User: The target is exosporium protein C from Cohnella, possibly just one domain of it: MTRLLDARTSQNSSFARSLAIPLLPPSQEALFAVVGLNCLDPSGIVRAEFTASVSIQYEPGGLRDVTISVYRQLVRGNAALSGTVLVYTATLSEPTLVDASVRVFTVSGNDYDIPAEENSAVKYTVYVSGNATGMVRVGPESFSASLYCD

The starting design is a 74-residue minibinder: MRRVSAKNFDELIAFLESLRDELSPAEDGGDAFLVAIEQDEDGRLQVYQYPASSAPAAKEQISQEIEFYKALAQ

The predicted pose of the binder on its target:
Amino acid sequence: MTRLLDARTSQNSSFARSLAIPLLPPSQEALFAVVGLNCLDPSGIVRAEFTASVSIQYEPGGLRDVTISVYRQLVRGNAALSGTVLVYTATLSEPTLVDASVRVFTVSGNDYDIPAEENSAVKYTVYVSGNATGMVRVGPESFSASLYCD
Amino acid sequence: MRRVSAKNFDELIAFLESLRDELSPAEDGGDAFLVAIEQDEDGRLQVYQYPASSAPAAKEQISQEIEFYKALAQ
Repeated sequence: MTRLLDARTSQNSSFARSLAIPLLPPSQEALFAVVGLNCLDPSGIVRAEFTASVSIQYEPGGLRDVTISVYRQLVRGNAALSGTVLVYTATLSEPTLVDASVRVFTVSGNDYDIPAEENSAVKYTVYVSGNATGMVRVGPESFSASLYCD
Repeated sequence: MRRVSAKNFDELIAFLESLRDELSPAEDGGDAFLVAIEQDEDGRLQVYQYPASSAPAAKEQISQEIEFYKALAQ
């Protein structure tokens, strides 16, 4: 029997052009969302479903990539995060542009068979990165996740 | 911005409360931050700061982190 364990949202920005945060290439990730989900008395398989959205303004230029990365931490007792694990990554490549434009990237994914224990928590940290200059986070940005057991 | 090395959830919570109290309650823009918490190999909790859209957004996220860790520290 499927049971909802918890659901949370993280809303960094709700409106178009409410931000102006340049992406910092190369390879540096910028946090845009965090949620913590309670995992009380799970039975069966623990899994999460999530949706992430970022909005990027591109200046004119060549091909550029934007990547969303979702990491999981397991939190137990009063002491420890378990090791951070990359559980989802998505890259959107934008071709050469002659004019500036804005793209809203919305992705959804799953984190299946989470090795959670009783009376633990699952934490997601969500990052965006780019492979070049000329990309700016302009809003909106958000992340939502729901944790289930089956 | 400053990273803080906390030994346990109580120290982490105290730092996050201080960071939240330093944020302007009503202002847009400026130096507002989202936080990510990582644990290093020595078991210490490291706090990393990333630009936020606004002080209210940063305050909300930090408050959720505080509540999350308080619940686990009980």

Where does it sit?

Expert: It lies against target strands bearing Leu31, Phe32, Gln73, Val75, Lys123 and Tyr127, and reaches the loops around Ile21 and Leu81. Two binder strands and the second helix supply most of the contacts. All structures and binding outcomes here are computed predictions, not laboratory measurements. Each step mutates the binder and is compared with the current lead, the best design so far.

User: What does Ala52Ser+Gln64Ile+Phe68Leu do?

Expert: Ala52, in a loop, grazes target Asn12 and Ile21, and helical Gln64 brushes target Thr9 and Val34. Phe68, on the same second helix, packs against target Gly36, Val75, Ala121 and Lys123. The variant ranks lower and has no reliable pose. Leucine may fill that patch less well than a broad ring, but no mutation is isolated here.

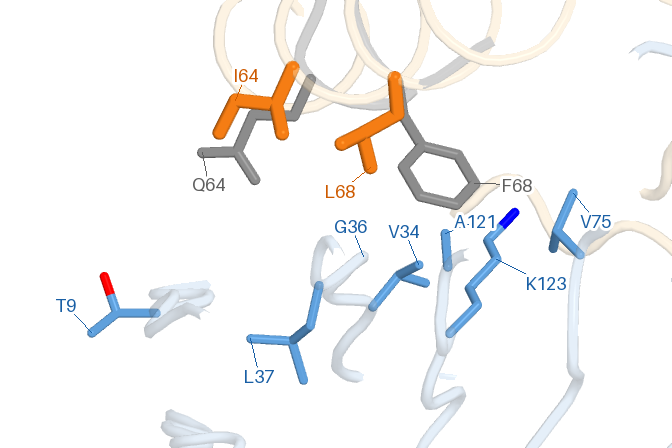
Phe68Leu and Gln64Ile are overlaid on the earlier pose near target Val34, Val75 and Lys123, with old side chains gray, new ones orange and target residues blue. Each close-up shows one of several predicted models, with close polar atoms joined by dashes; a bond that most other predictions lack is treated as absent in the text.

User: And Ser53Gly?

Expert: This loop serine hydrogen-bonds with target Asn12 and packs against both it and Leu19. The mutation is predicted to boost binding, and the variant becomes the current lead. Gly53 only skims target Asn12, Leu19 and Ile21, while binder Ala57 now rests on Asn12. Glycine's flexibility may let the loop settle in a way that outweighs the lost hydrogen bonds.

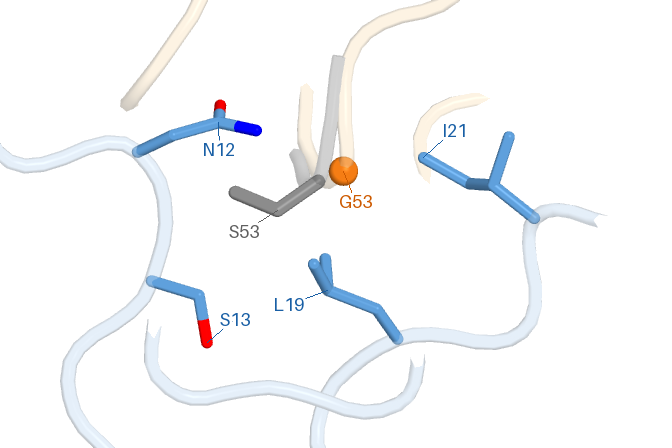
Ser53Gly is shown with target Asn12, Leu19 and Ile21.

User: How about Gln39Glu+Ala52Val+Glu65Lys?

Expert: Gln39, on a strand, packs against target Leu81 and hydrogen-bonds to its backbone. Ala52 grazes target Ile21, and helical Glu65 forms a salt bridge with target Lys123. This combination ranks far lower, with no dependable placement. Putting lysine opposite Lys123 would turn attraction into repulsion, a plausible cause, though the other mutations may contribute.

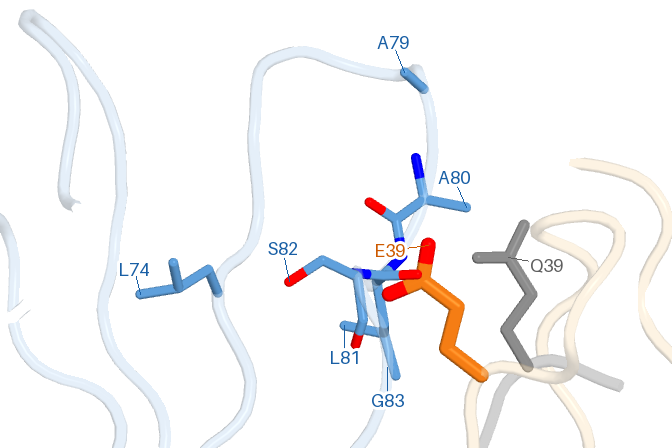
Gln39Glu is overlaid on the earlier pose beside target Ala79, Ala80 and Leu81.

User: What happens with Ser18Arg?

Expert: The binder's Ser18 sits on the first helix without a lasting target contact. The ranking is essentially unchanged, so the lead stays. Arginine finds no steady partner either, which probably explains why the added length and charge matter little.

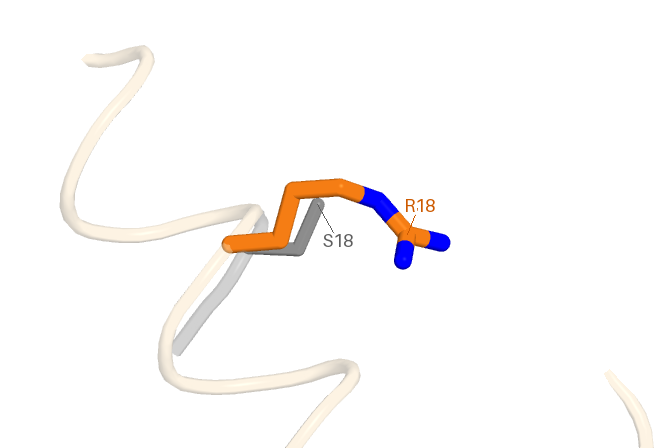
Ser18Arg is shown with no target residue close enough to draw.

User: What about Ala36Phe?

Expert: Ala36, on a binder strand, packs its methyl group against target Leu31. Phenylalanine is predicted to diminish binding sharply, and no clear pose emerges. The ring is probably too large for the space between the two proteins.

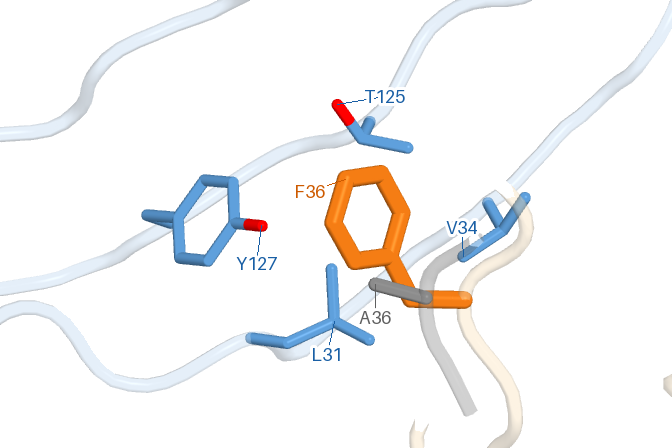
Ala36Phe is shown with target Leu31, Val34, Thr125 and Tyr127.

User: And Ala36Val?

Expert: This replaces the same methyl against target Leu31 with a small branched group. It too ranks far lower, without a trustworthy pose. Valine normally suits strands, so the two results together suggest a tight fit with little room beyond alanine.

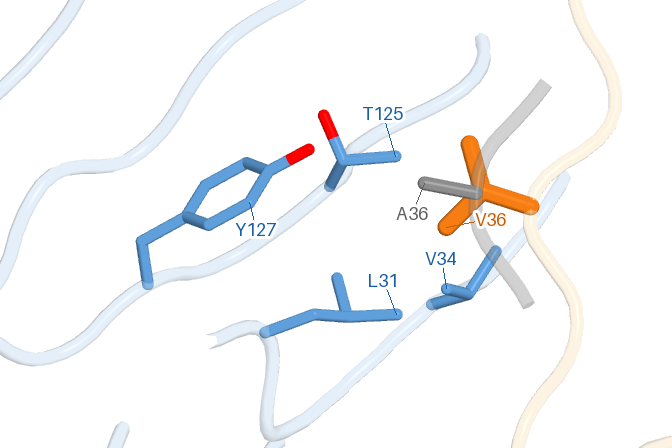
Ala36Val is shown with target Leu31, Val34, Thr125 and Tyr127.

User: How does Ile37Leu+Tyr50Phe+Leu72Arg fare?

Expert: Ile37 hydrogen-bonds through its strand backbone to target Gln73. Tyr50, on the next strand, lies against target Ala30, Leu31 and Tyr127, and helical Leu72 covers target Val75 and Ala121. Predicted binding diminishes greatly, and the binder has no settled position. Arginine's charge would suit that nonpolar patch poorly, but the missing tyrosine hydroxyl or the reshaped residue 37 could also be responsible.

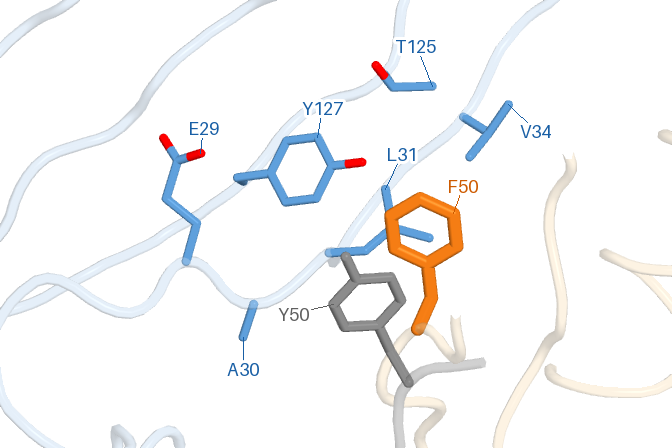
Tyr50Phe is overlaid on the earlier pose near target Ala30, Leu31 and Tyr127.

User: What does Gln61Asn do?

Expert: Gln61, on the second helix, only brushes target Val34. The variant ranks far lower. Asparagine brushes Val34 as well, so the contacts don't explain the drop. Its weaker preference for helices is one possibility.

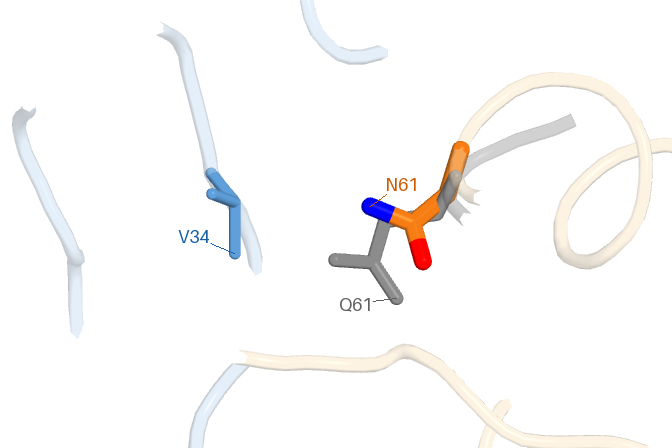
Gln61Asn is shown beside target Val34.

User: And Tyr69Val?

Expert: Tyr69, also on the second helix, hydrogen-bonds to target Lys123. A large fall in binding is predicted, and the pose becomes uncertain. Valine has neither the reach nor a polar group to meet the lysine, so the lost bond may be the cause, though the ring is gone too.

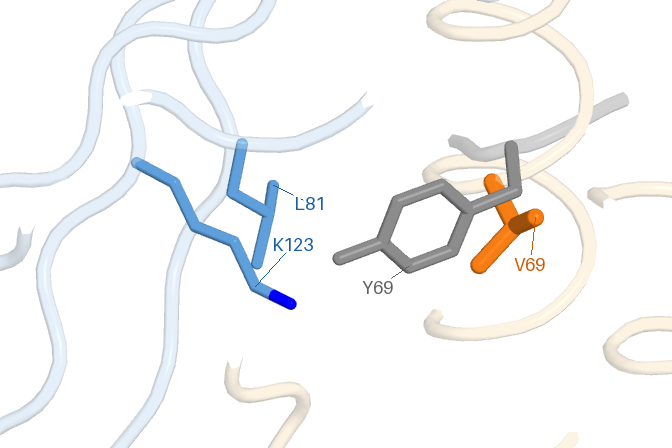
Tyr69Val is overlaid on the earlier pose near target Leu81 and Lys123.

User: What about Val35Leu?

Expert: Val35, on a binder strand, lightly touches target Leu31 and Val34. The variant ranks about level with the current lead and is not kept. Leucine makes the same light contacts, while binder Ile37 loses its hydrogen bond to target Gln73, and binder Glu38 loses its bonds to Gln73 and Thr84. Those bonds seem dispensable in this variant.

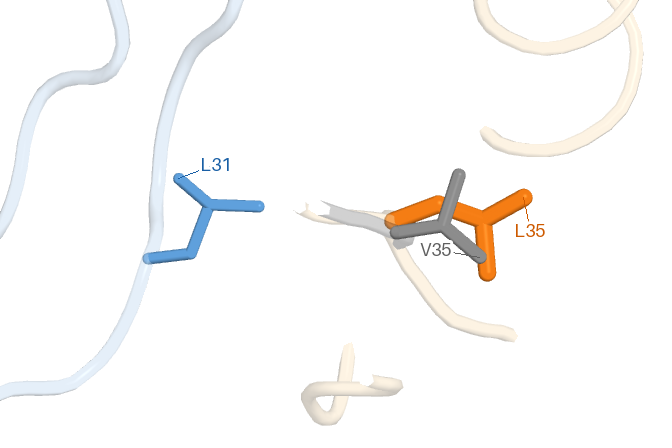
Val35Leu is shown beside target Leu31.

User: What happens with Tyr69Phe?

Expert: This keeps the ring and removes the hydroxyl that bonds to target Lys123. It ranks far lower, and no convincing pose is found. Since valine and phenylalanine both lack that hydroxyl, the hydrogen bond is probably what this position needs, and aromatic bulk alone appears insufficient.

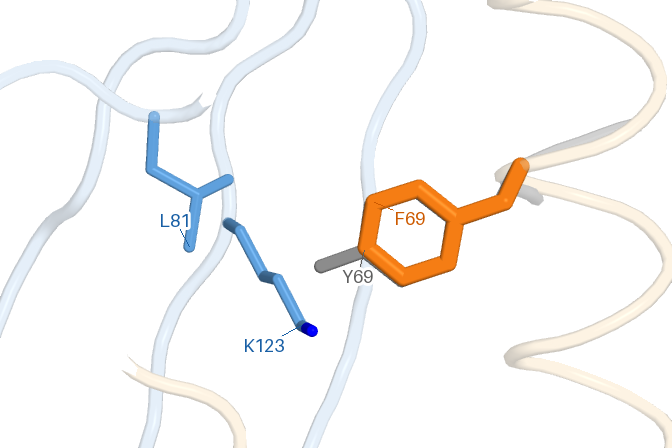
Tyr69Phe is overlaid on the earlier pose near target Leu81 and Lys123.

User: How about Phe9Ile+Gln39Ile+Lys70Arg?

Expert: Phe9, on the first helix, packs against target Val75 and Asn78. Gln39 lies on target Leu81 and bonds to its backbone, while helical Lys70 has no steady partner. Together the mutations rank higher, and all three enter the current lead.

Ile9 keeps only Asn78, and Arg70 stays free of the target. Ile39 packs against target Val75, Ala79 and Ala80, and its backbone hydrogen-bonds to target Gln73. Binder Ile37 and Glu38 give up their bonds to Gln73, binder Leu45 leaves target Leu81, and binder Leu72 gains target Gly77. A nonpolar residue 39 may suit the valine and alanines better, but the gain belongs to the set.

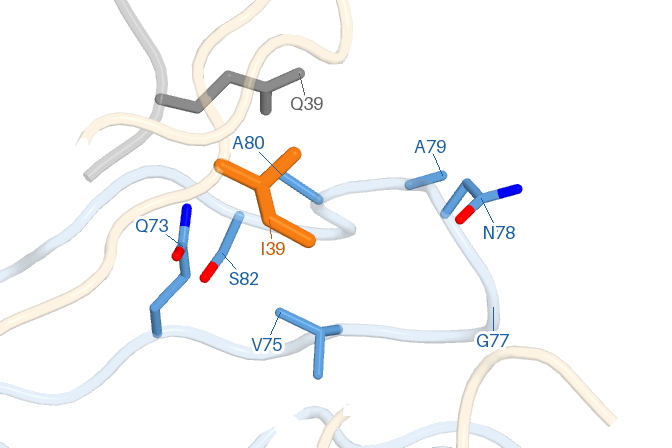
Gln39Ile is shown with target Gln73, Val75, Ala79 and Ala80.

User: And Glu60Arg?

Expert: Glu60, on the second helix, has no consistent target contact. Predicted binding hardly moves, and the lead is unchanged. Arginine does reach the backbone of target Gln11 with a hydrogen bond, but such a bond at the rim may gain little over bonding to water.

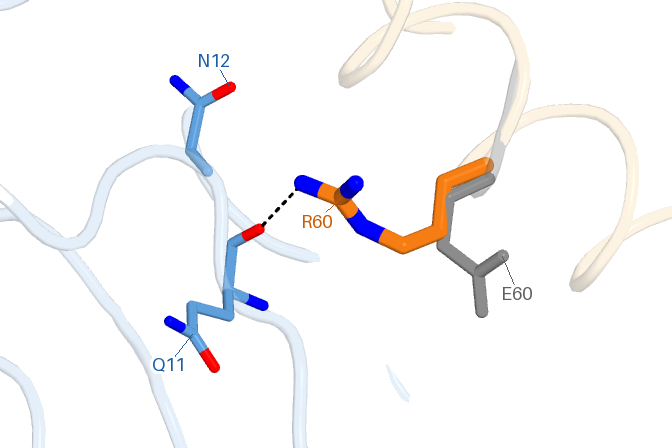
Glu60Arg is shown with target Gln11 and Asn12.

User: What does Glu38Ala do?

Expert: Glu38, on a binder strand, hydrogen-bonds to target Thr84. With alanine the design ranks far lower and lacks a reliable pose. Alanine cannot make that bond, yet Val35Leu lost it with little effect. Glutamate may therefore contribute something more, perhaps through its charge or by supporting the strand.

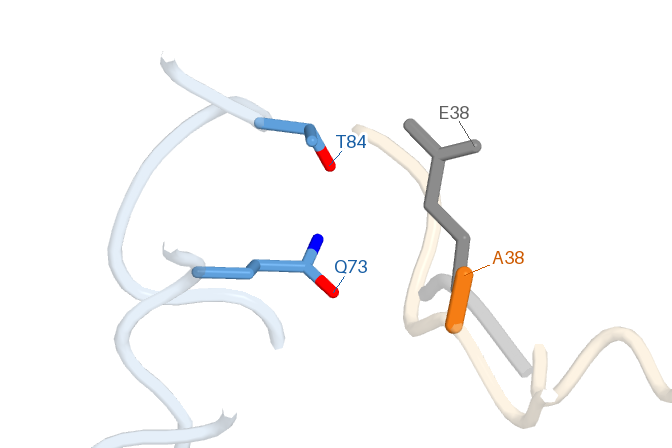
Glu38Ala is shown with target Gln73 and Thr84.

User: What about Ala36Val in the current lead?

Expert: Ala36 still packs against target Leu31. Valine is again predicted to diminish binding severely, leaving the placement unresolved. The rearranged contacts around binder Ile39 apparently open no extra room here.

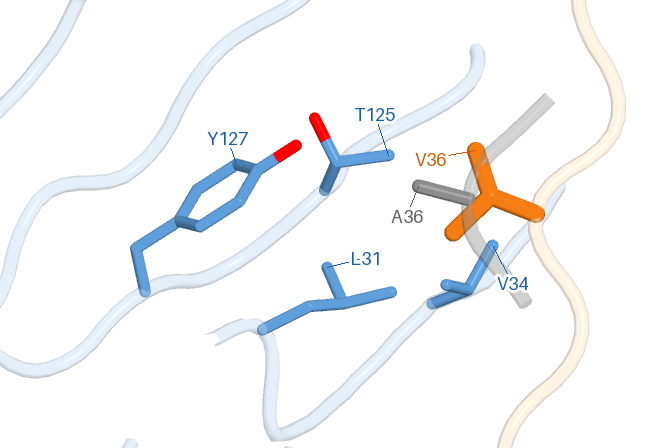
Ala36Val is shown with target Leu31, Val34, Thr125 and Tyr127.

User: How does Gln49Met fare?

Expert: Gln49 sits on a strand next to binder Tyr50 and makes no steady target contact. The variant ranks higher and takes over as the current lead. Methionine has no lasting target contact either, so the interface doesn't account for the gain. It might help the binder's own packing.

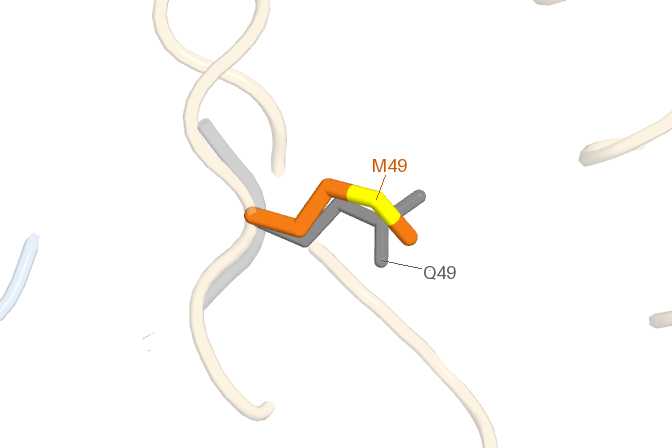
Gln49Met is shown with no target residue close enough to draw.

User: And Phe33Val?

Expert: Phe33 is a strand residue with no persistent target contact. The ranking stays about the same, and the mutation is not carried forward. Valine also stays clear of the target, so the ring seems unnecessary for the predicted binding.

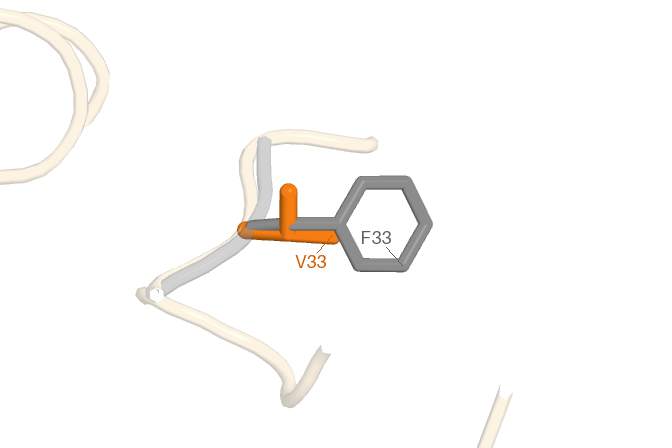
Phe33Val is shown with no target residue close enough to draw.

User: Which design is best overall?

Expert: The one carrying Phe9Ile+Gln39Ile+Gln49Met+Ser53Gly+Lys70Arg. It ranks far higher than the start, and its interface is predicted with confidence.

Its sequence is: MRRVSAKNIDELIAFLESLRDELSPAEDGGDAFLVAIEIDEDGRLQVYMYPAGSAPAAKEQISQEIEFYRALAQ

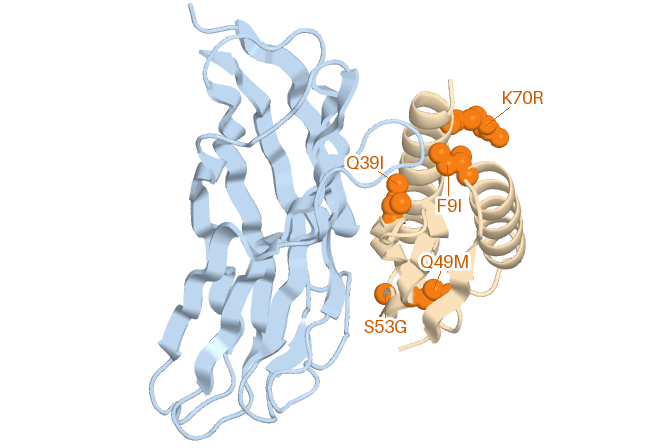
The whole final complex shows the target in pale blue, the binder in pale orange and side chains that differ from the start as orange spheres.

User: What does this target want from a binder?

Expert: The predictions favor close nonpolar packing on two patches. Around target Leu31, binder Leu34, Ala36 and Tyr50 carry the interface, and position 36 needs to stay small. Around target Val75, binder Ile39, Phe68 and Leu72 provide hydrophobic cover, with Ile9 on nearby target Asn78. Support for those side chains, apart from Ala36, comes from contacts or combined mutations.

Target Lys123 appears to want polar partners: the hydroxyl of binder Tyr69 and, less directly tested, the negative charge of binder Glu65. Near target Asn12, the predictions prefer glycine at binder position 53, with Ala57 making the contact. They also favor keeping binder Glu38, Met49 and Gln61, for reasons the contacts leave unclear.

They argue against enlarging Ala36, removing the Tyr69 hydroxyl, or shortening Glu38 or Gln61. Positive charge at binder positions 65 and 72 is suspect, though each was tried only in combination. Binder positions 18, 33, 35 and 60 tolerate the mutations tried, without a predicted benefit.